Ribonuclease VapC from Williamsia belongs to a family of RNA-cutting toxins found in bacterial toxin–antitoxin systems.

The target sequence: MIYLDTSAAVKLIRREPESRSLTEWINASDKGLVSSALLEIELVRAARRLGESTFVGSAFALLDRVACHEIDNDVRRAAAAFTDPLLRSLDAIHLATARDAFDGVVTDFCCYERRLADAARDVGLSVAAPRDNLRR

The starting design, a 78-residue minibinder: MDLEEIFKEMMYKVVKGEKSMKENADELFELFEEFGKGYPELQEKYEEFKKAMESGDYKEARDIVFKARRIAKRLDRQ

A model of the two together, with the target as the first chain:
Amino acid sequence: MIYLDTSAAVKLIRREPESRSLTEWINASDKGLVSSALLEIELVRAARRLGESTFVGSAFALLDRVACHEIDNDVRRAAAAFTDPLLRSLDAIHLATARDAFDGVVTDFCCYERRLADAARDVGLSVAAPRDNLRR
Amino acid sequence: MDLEEIFKEMMYKVVKGEKSMKENADELFELFEEFGKGYPELQEKYEEFKKAMESGDYKEARDIVFKARRIAKRLDRQ
């Protein structure tokens, strides 16, 4: 399964340079899309900051396609257990959900935000950020 | 023997959404009952799963499958 954080999900509701590569990669994989229940909050709030009401509608449409895992006792315990004092609480929830709640099921942690991507690699997640190969 | 793999198969069906859960409902019930048999924790989740599916609460039914997969993984390690 592909785990989507908010930075990846925004590229699926607003056209950005990476959006086509991301969509093609997701469609070619035929993998299920998963995330945290935190995404249900973060994506809608991010969509409101984009300034047009159509983005909020697109956010809800995307959330219907993403299976979001509840922030249950196991997720909360795992998120609290990360020892890095600089790891932000919301990032810890994403990492605990992807690594611990979906342990053995998530093949790709899809993230374009550098701080979270680095933290995901540090805890053993495979980070994906599809983009135009011409820039490489 | 590989209890987690059965519940992973169920996860792939429920992640695809309500339509997939309805189309695969008989298989989901059969797998959950057959492979949860003999494990009190999984039998409890099966009863909760049946209730959620019967009431049309497909998000709750999906969340129950997620929990059952984690239980199955722990049981496989025992």
């Amino acid at each position: 399964m592909i785990y989507l954080d908010t930075s990846a999900a925004v590229k699926l509701i607003r056209r950005e340079p990476e959006s086509r590569s991301l969509t093609e990669w997701i469609n070619a994989s035929d993998k299920g899309l998963v995330s945290s229940a935190l995404l249900e909050i973060e994506l809608v709030r991010a969509a409101r900051r984009l300034g047009e009401s159509t983005f909020v509608g697109s956010a809800f449409a995307l959330l219907d396609r993403v299976a979001c895992h509840e922030i249950d006792n196991d997720v909360r315990r795992a998120a609290a257990a990360f020892t890095d004092p600089l790891l932000r609480s919301l990032d810890a929830i994403h990492l605990a959900t992807a690594r611990d709640a979906f342990d053995g099921v998530v093949t790709d942690f899809c993230c374009y935000e550098r701080r979270l991507a680095d933290a995901a690699r540090d805890v053993g997640l495979s980070v994906a950020a599809p983009r135009d190969n011409l820039r490489r | 023997m590989d209890l987690e793999e059965i519940f992973k198969e169920m996860m792939y069906k429920v992640v695809k959404g309500e339509k997939s859960m309805k189309e695969n409902a008989d298989e989901l019930f059969e797998l959950f009952e057959e492979f949860g048999k003999g494990y009190p924790e999984l039998q409890e989740k099966y009863e909760e799963f049946k209730k959620a599916m019967e009431s049309g609460d497909y998000k709750e039914a999906r969340d129950i499958v997620f929990k059952a997969r984690r239980i199955a993984k722990r049981l496989d390690r025992q």

The site on the target combined a greasy patch (Met1, Val34, Ala67, Phe102 and Val105) with His69 and an acidic border that included Glu70, Asp72, Asp74 and Asp103. The binder faced it with helices 1 and 4. Each mutant was compared with the incumbent, the best design up to that point, and all replacements were in the binder. The structures and outcomes here came from a prediction model rather than experiments, so real binding may differ.

## Mutant 1

For the Lys67→Ser mutant, the predicted strength of binding persisted. The helix 4 lysine had only grazed the target's Asp72, and serine made no lasting contact, suggesting there was little to lose. The starting design remained the incumbent.

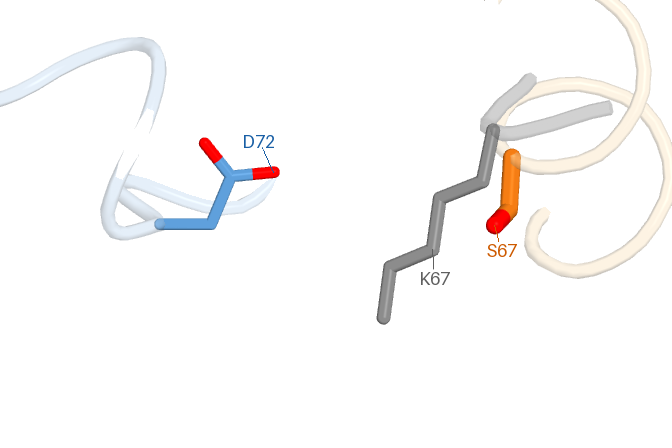
Lys67→Ser near the target's Asp72, with the old side chain gray, the new one orange and target residues blue. Throughout, dashed lines are the polar contacts of just the one model drawn; the description keeps to bonds found in a majority of the models.

## Mutant 2

For Lys8→Tyr, the computed binding verdict was unfavorable. The helix 1 lysine had rested against the target's Val105, whereas the mutant could not be placed reliably. A bulky ring may fit this spot less easily than a flexible chain. Lysine stayed.

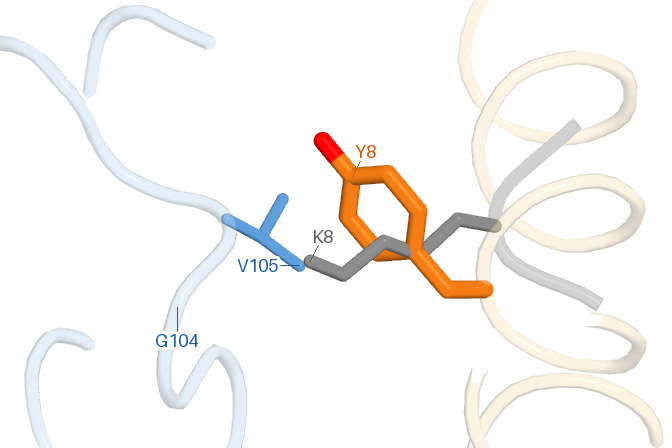
Lys8→Tyr beside the target's Gly104 and Val105.

## Mutant 3

With Lys8→Val/Tyr12→Lys/Asp63→Glu/Lys73→Glu, predicted affinity decreased. Val8 only brushed the target's Gly104 and Val105, though Lys12 still met Met1. Glu63 leaned on the target's Glu70, keeping two negative charges together. Reversing the binder's charge at 73 broke a salt bridge to Asp103, and its Arg70 also lost a hydrogen bond to His69. Any of these could have contributed, and the set was dropped.

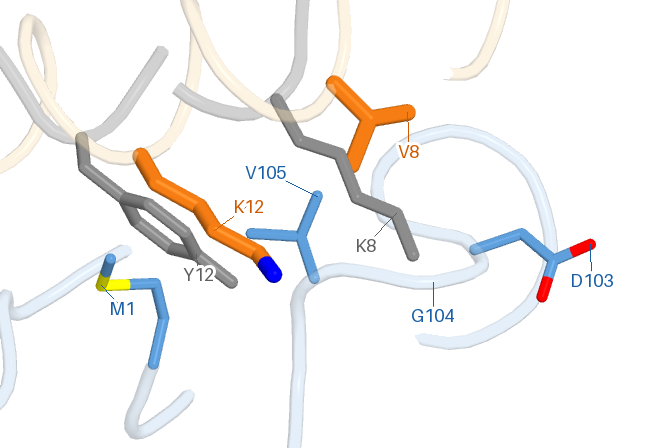
Tyr12→Lys and Lys8→Val with the target's Met1, Asp103, Gly104 and Val105.

## Mutant 4

The Arg69→Tyr mutant looked like a better binder than the incumbent in the model. This helix 4 arginine had hydrogen-bonded to the target backbone at Ala101 and Asp103. Tyrosine kept the Asp103 bond and settled against Val105, while the binder's Lys73 gained its own bond to the Asp103 backbone. A ring with a polar tip probably suited this meeting of greasy surface and exposed backbone. The mutant became the incumbent.

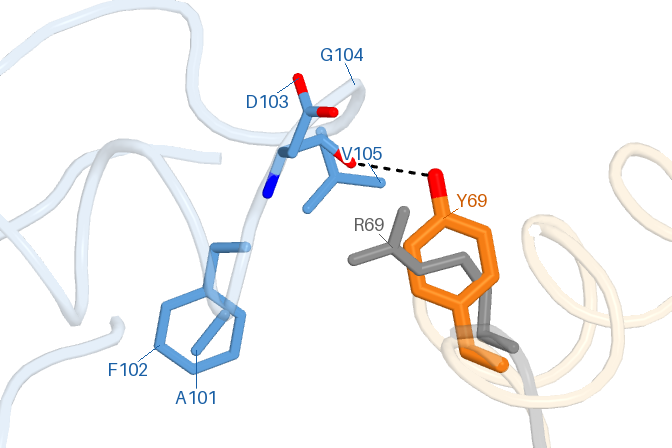
Arg69→Tyr beside the target's Ala101, Phe102, Asp103, Gly104 and Val105.

## Mutant 5

For Met11→Asp/Tyr12→Phe/Lys16→Val/Arg70→His, the expected strength of binding shrank sharply, and no dependable complex emerged. The binder's Met11 had lain against Phe102, Tyr12 against Met1 and Val105, and Lys16 had paired with Asp30. Its Arg70 had bonded to His69 and bridged to Asp72 and Asp74. Putting an acid against the greasy patch and losing arginine's reach and charge were both plausible costs. The incumbent stood.

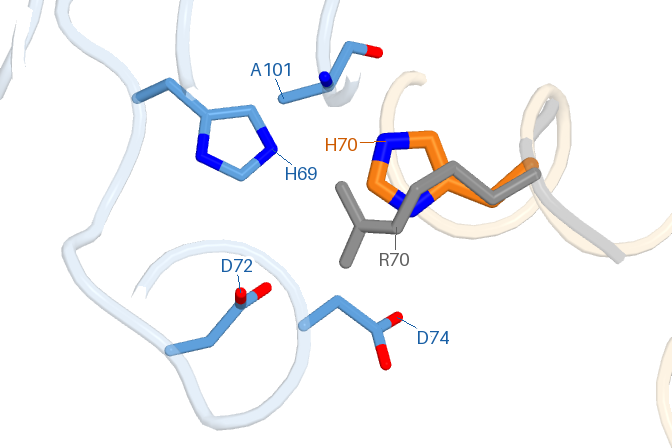
Arg70→His, laid onto the earlier pose, with the target's His69, Asp72, Asp74 and Ala101.

## Mutant 6

For Lys16→Leu/Phe32→Gln/Arg62→Gln/Asp63→Asn, the predicted binding verdict was favorable. The binder's Asp63 had sat near the like-charged Glu70; neutral asparagine nestled against that residue and hydrogen-bonded to the backbone of Cys68 and Glu70. The binder's Lys59 also gained bonds to the target backbone at Leu63 and Val66, although its Glu60 now lay near Glu70.

Gln62 kept arginine's contact with Ala67 but lost its bond to Cys68. Leu16 gave up the bonds to Asp30 and just skimmed Gly32, and binder position 32 stayed clear of the target. Trading repulsion for hydrogen bonds was an attractive explanation, but no replacement was tested alone. All four were carried forward.

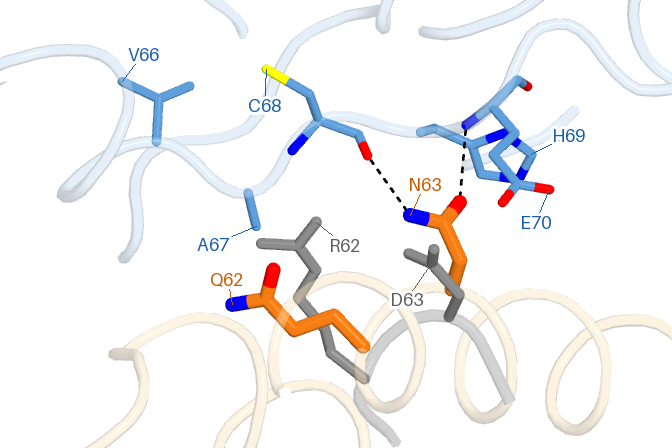
Asp63→Asn and Arg62→Gln along the target's Val66, Ala67, Cys68, His69 and Glu70.

## Mutant 7

As a result of Val15→Trp/Lys59→Asn/Tyr69→Lys/Arg70→His, modelled affinity fell steeply, leaving the binder's placement uncertain. Its Val15, on helix 1, had fitted among the target's Met1, Val34 and Ala67, where tryptophan may have been too large. The other replacements removed three hydrogen-bonding side chains from helix 4, so the cause was ambiguous. None was kept.

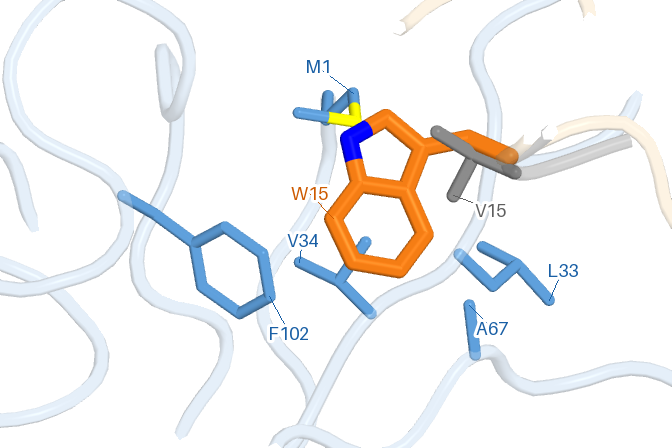
Val15→Trp, laid onto the earlier pose, among the target's Met1, Leu33, Val34, Ala67 and Phe102.

## Mutant 8

The Lys59→Arg/Glu60→Asp/Phe66→Val/Tyr69→Ile mutant was predicted to be a far worse binder than the incumbent, and had no trustworthy pose. The first two replacements preserved charge. The others removed the rings that had covered the target's His69 and Phe102 (from Phe66) and Val105 (from Tyr69), and smaller branched side chains perhaps left gaps. The set was discarded.

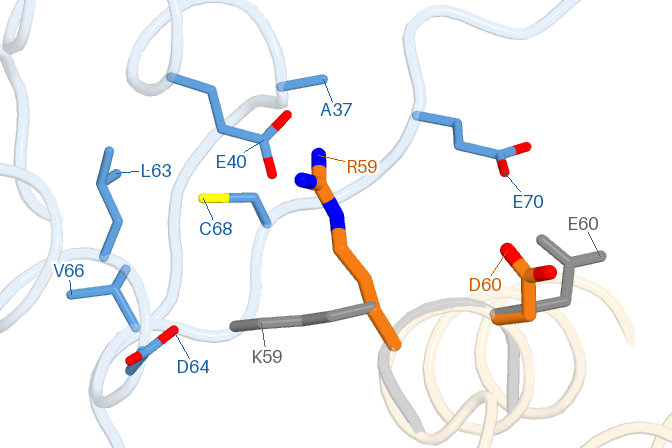
Lys59→Arg and Glu60→Asp, laid onto the earlier pose, near target residues including Leu63, Val66 and Glu70.

## Mutant 9

For Tyr12→Met/Val15→Ile/Asn63→His/Phe66→Ser, the computed strength of binding dropped heavily, with no reliable docking. Three of these binder positions had lined the greasy patch, and serine could hardly replace a phenyl ring over the target's Phe102. Histidine may also have been unable to copy Asn63's bonds to the target backbone. The incumbent was retained.

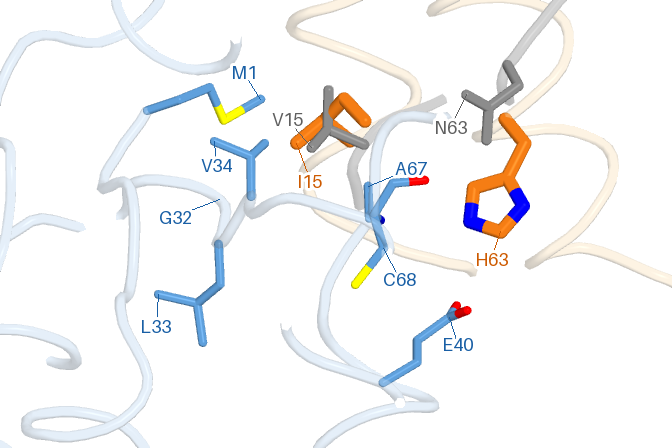
Val15→Ile and Asn63→His with target residues including Met1, Val34, Ala67 and Cys68.

## Mutant 10

For Tyr12→Trp/Val15→Asn/Leu16→Ser/Lys59→Thr, the modelled binding verdict was strongly unfavorable, and the complex was poorly defined. The binder's Leu16 had contributed little contact. Likelier problems were a polar asparagine facing Val34 and Ala67, extra bulk beside Met1, or a threonine too short for Lys59's backbone bonds. Nothing was carried forward.

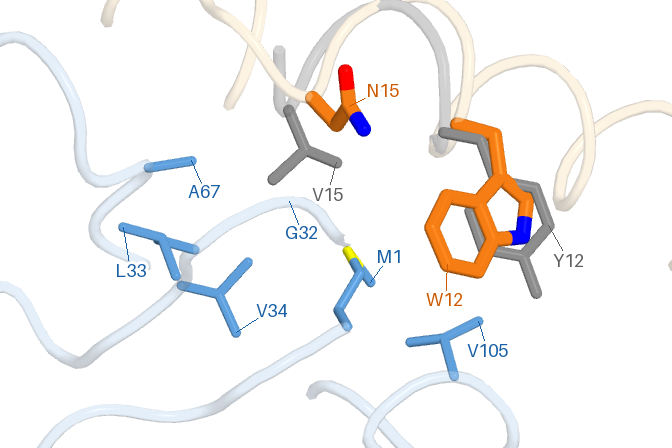
Val15→Asn and Tyr12→Trp, laid onto the earlier pose, near target residues including Met1, Val34, Ala67 and Val105.

## Mutant 11

With Tyr58→Phe, predicted affinity held. Neither ring at this helix 4 position made sustained contact with the target, so the lost hydroxyl apparently mattered little. The incumbent kept its tyrosine.

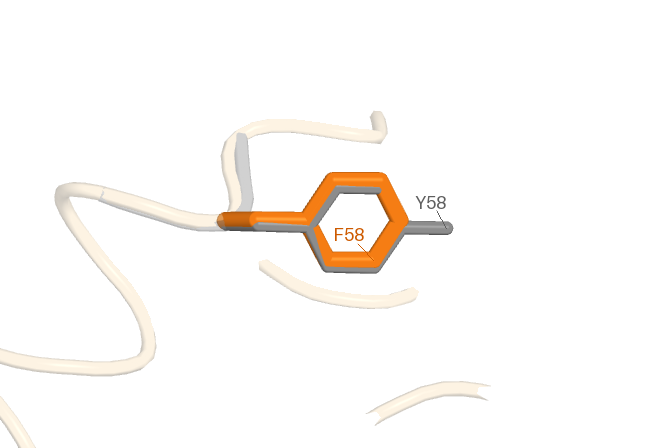
Tyr58→Phe, with no target residue close enough to be drawn.

## Mutant 12

The Val15→Ile/Asn63→Ser/Phe66→His/Tyr69→Phe mutant looked like a much poorer binder than the incumbent in the prediction, which found no convincing arrangement. Each replacement was modest, but each altered a contact. Isoleucine added bulk by the target's Val34, serine shortened the reach toward Cys68, histidine brought polarity to Phe102, and phenylalanine lacked a hydroxyl to offer Asp103. Their effects could not be separated, and all were dropped.

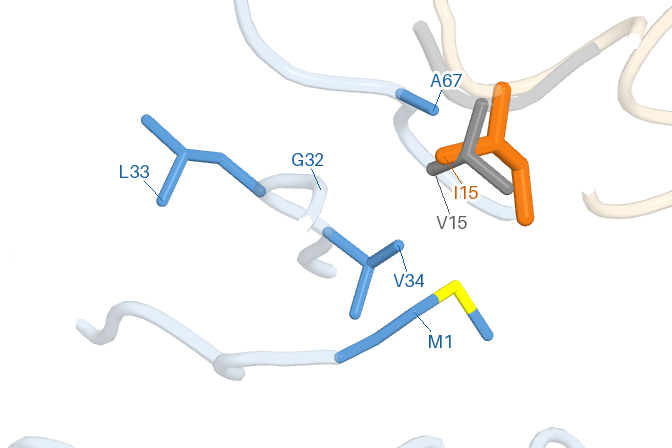
Val15→Ile, laid onto the earlier pose, with the target's Met1, Gly32, Leu33, Val34 and Ala67.

## Mutant 13

For Val15→Ser/Lys59→Glu/Glu60→Arg/Asn63→Ile, the expected strength of binding plunged, and the pose became unreliable. Arg60 might have eased repulsion from the target's Glu70. However, Glu59 and Ile63 lacked the side-chain donors that had bonded to the target backbone, and Ser15 offered little to the greasy patch. The incumbent stayed.

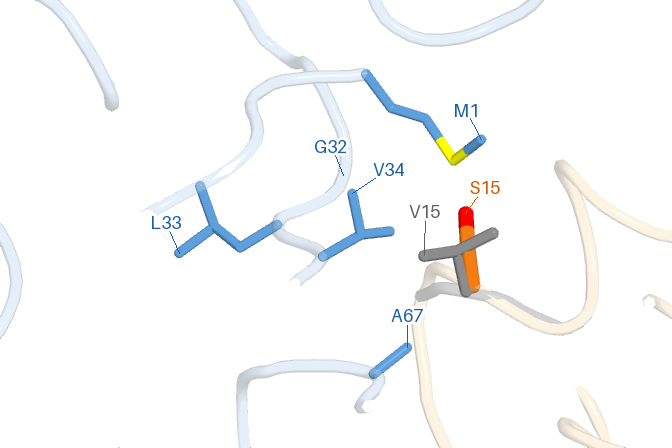
Val15→Ser, laid onto the earlier pose, with the target's Met1, Gly32, Leu33, Val34 and Ala67.

## Mutant 14

For Glu23→Lys, the computed binding verdict was neutral. This helix 2 position engaged the target neither before nor after, which probably explained why a full charge reversal made so little difference. It was not adopted.

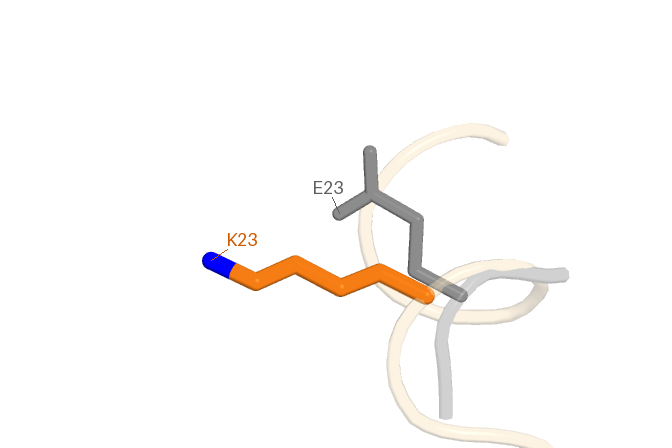
Glu23→Lys, with no target residue near enough to be drawn.

## Mutant 15

As a result of Lys8→Gln/Val15→Ile/Arg70→Leu/Arg77→Leu, predicted affinity decreased greatly, without a credible binding position. The binder's Arg77 had only grazed Asp103, but leucine at 70 could make neither of the salt bridges to Asp72 and Asp74. Changes at 8 and 15, beside the target's Val105 and Val34, may have added to the loss. The mutant was set aside.

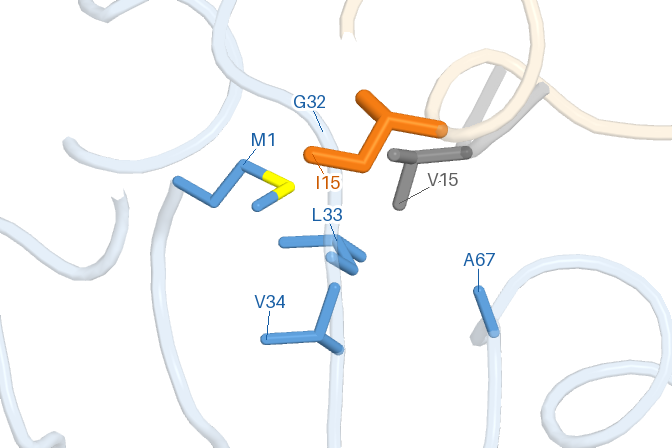
Val15→Ile, laid onto the earlier pose, near the target's Met1, Val34 and Ala67.

## Mutant 16

The Asp2→Thr/Glu30→Arg/Tyr58→Phe/Arg77→Ala mutant looked like a stronger binder than the incumbent in the model. The replacements lay in a loop, helix 2 and helix 4. None of the new side chains steadily touched the target, and Ala77 gave up arginine's glancing contact with Asp103, so these contacts did not explain the gain. Tyr58→Phe had been neutral alone. All four entered the new incumbent.

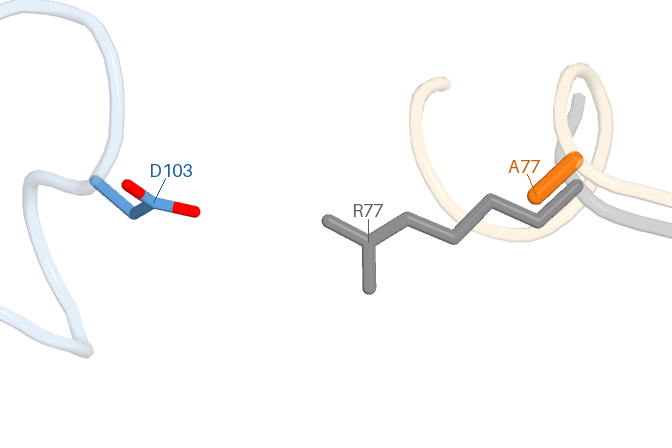
Arg77→Ala near the target's Asp103.

## Mutant 17

For Lys8→Arg/Lys19→Glu/Gln43→Glu/Ser55→Ala, the predicted strength of binding stayed about level. In the incumbent, Lys8 both touched the target's Val105 and hydrogen-bonded to the Gly104 backbone. Arginine, similarly long and flexible, kept only the Val105 contact. The other positions, on helices 2 and 3, remained away from the interface. The incumbent was unchanged.

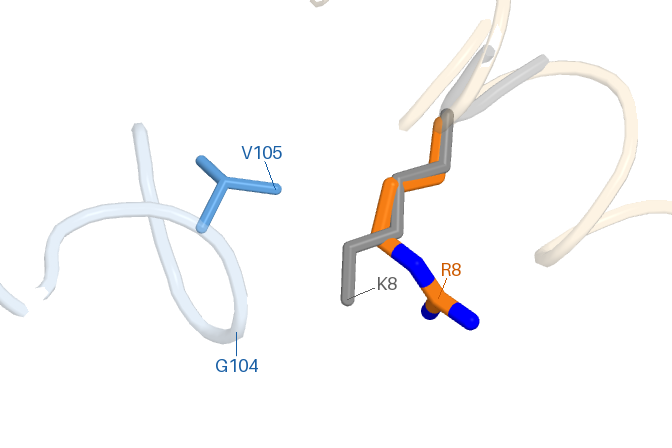
Lys8→Arg beside the target's Gly104 and Val105.

## Mutant 18

For Lys8→Asn/Tyr12→Asn/Gln62→Leu/Tyr69→Lys, the computed binding verdict was very unfavorable, and the binder could not be positioned with confidence. Its Lys8 and Tyr69 had both touched Val105 and bonded to the neighboring target backbone, while Tyr12 had met Met1 and Gln62 had met Ala67. Shortening one side chain and losing two rings plausibly weakened the fit. The set was rejected.

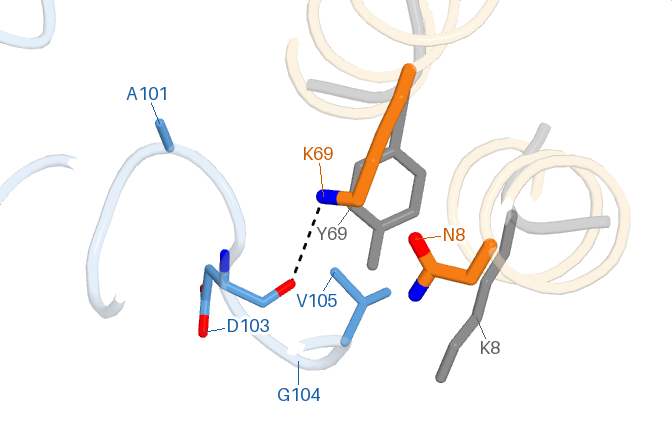
Tyr69→Lys and Lys8→Asn with the target's Ala101, Asp103, Gly104 and Val105.

## What this target wants

The best design was mutant 16, which also carried the replacements from mutants 4 and 6. It had a confidently modelled interface and was predicted to bind far better than the starting design.

Its sequence: MTLEEIFKEMMYKVVLGEKSMKENADELFRLQEEFGKGYPELQEKYEEFKKAMESGDFKEAQNIVFKAYRIAKRLDAQ

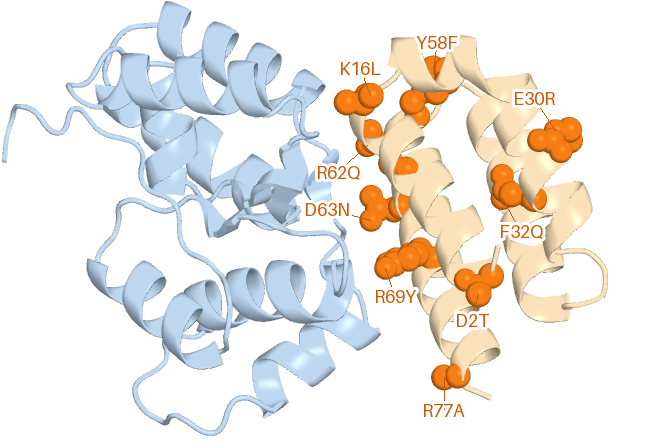
The whole final complex, with the target pale blue, the binder pale orange and side chains that differ from the start as orange spheres.

The predictions favored a greasy center, with the binder's Met11, Tyr12, Val15 and Phe66 covering the target's Met1, Val34, Ala67 and Phe102. Every mutant that replaced Val15 or Phe66 fared far worse, though always with other changes present. The clearest single gain was tyrosine at binder position 69, which combined contact with Val105 and a bond to the Asp103 backbone.

Around that center, the predictions favored hydrogen-bond donors facing the target's exposed backbone: Lys59 at Leu63 and Val66, neutral Asn63 at Cys68 and Glu70, and a long, flexible side chain such as Lys8 at Gly104. The acidic border was met by positive charges, with the binder's Arg70 bridging to Asp72 and Asp74, Lys73 to Asp103, and Lys67, in the final model, to Glu70.

On this evidence, the things to avoid were tyrosine at binder position 8 and, less certainly because they came in groups, acids at 63 or 73, polar or resized side chains in the greasy center, and the loss of Arg70.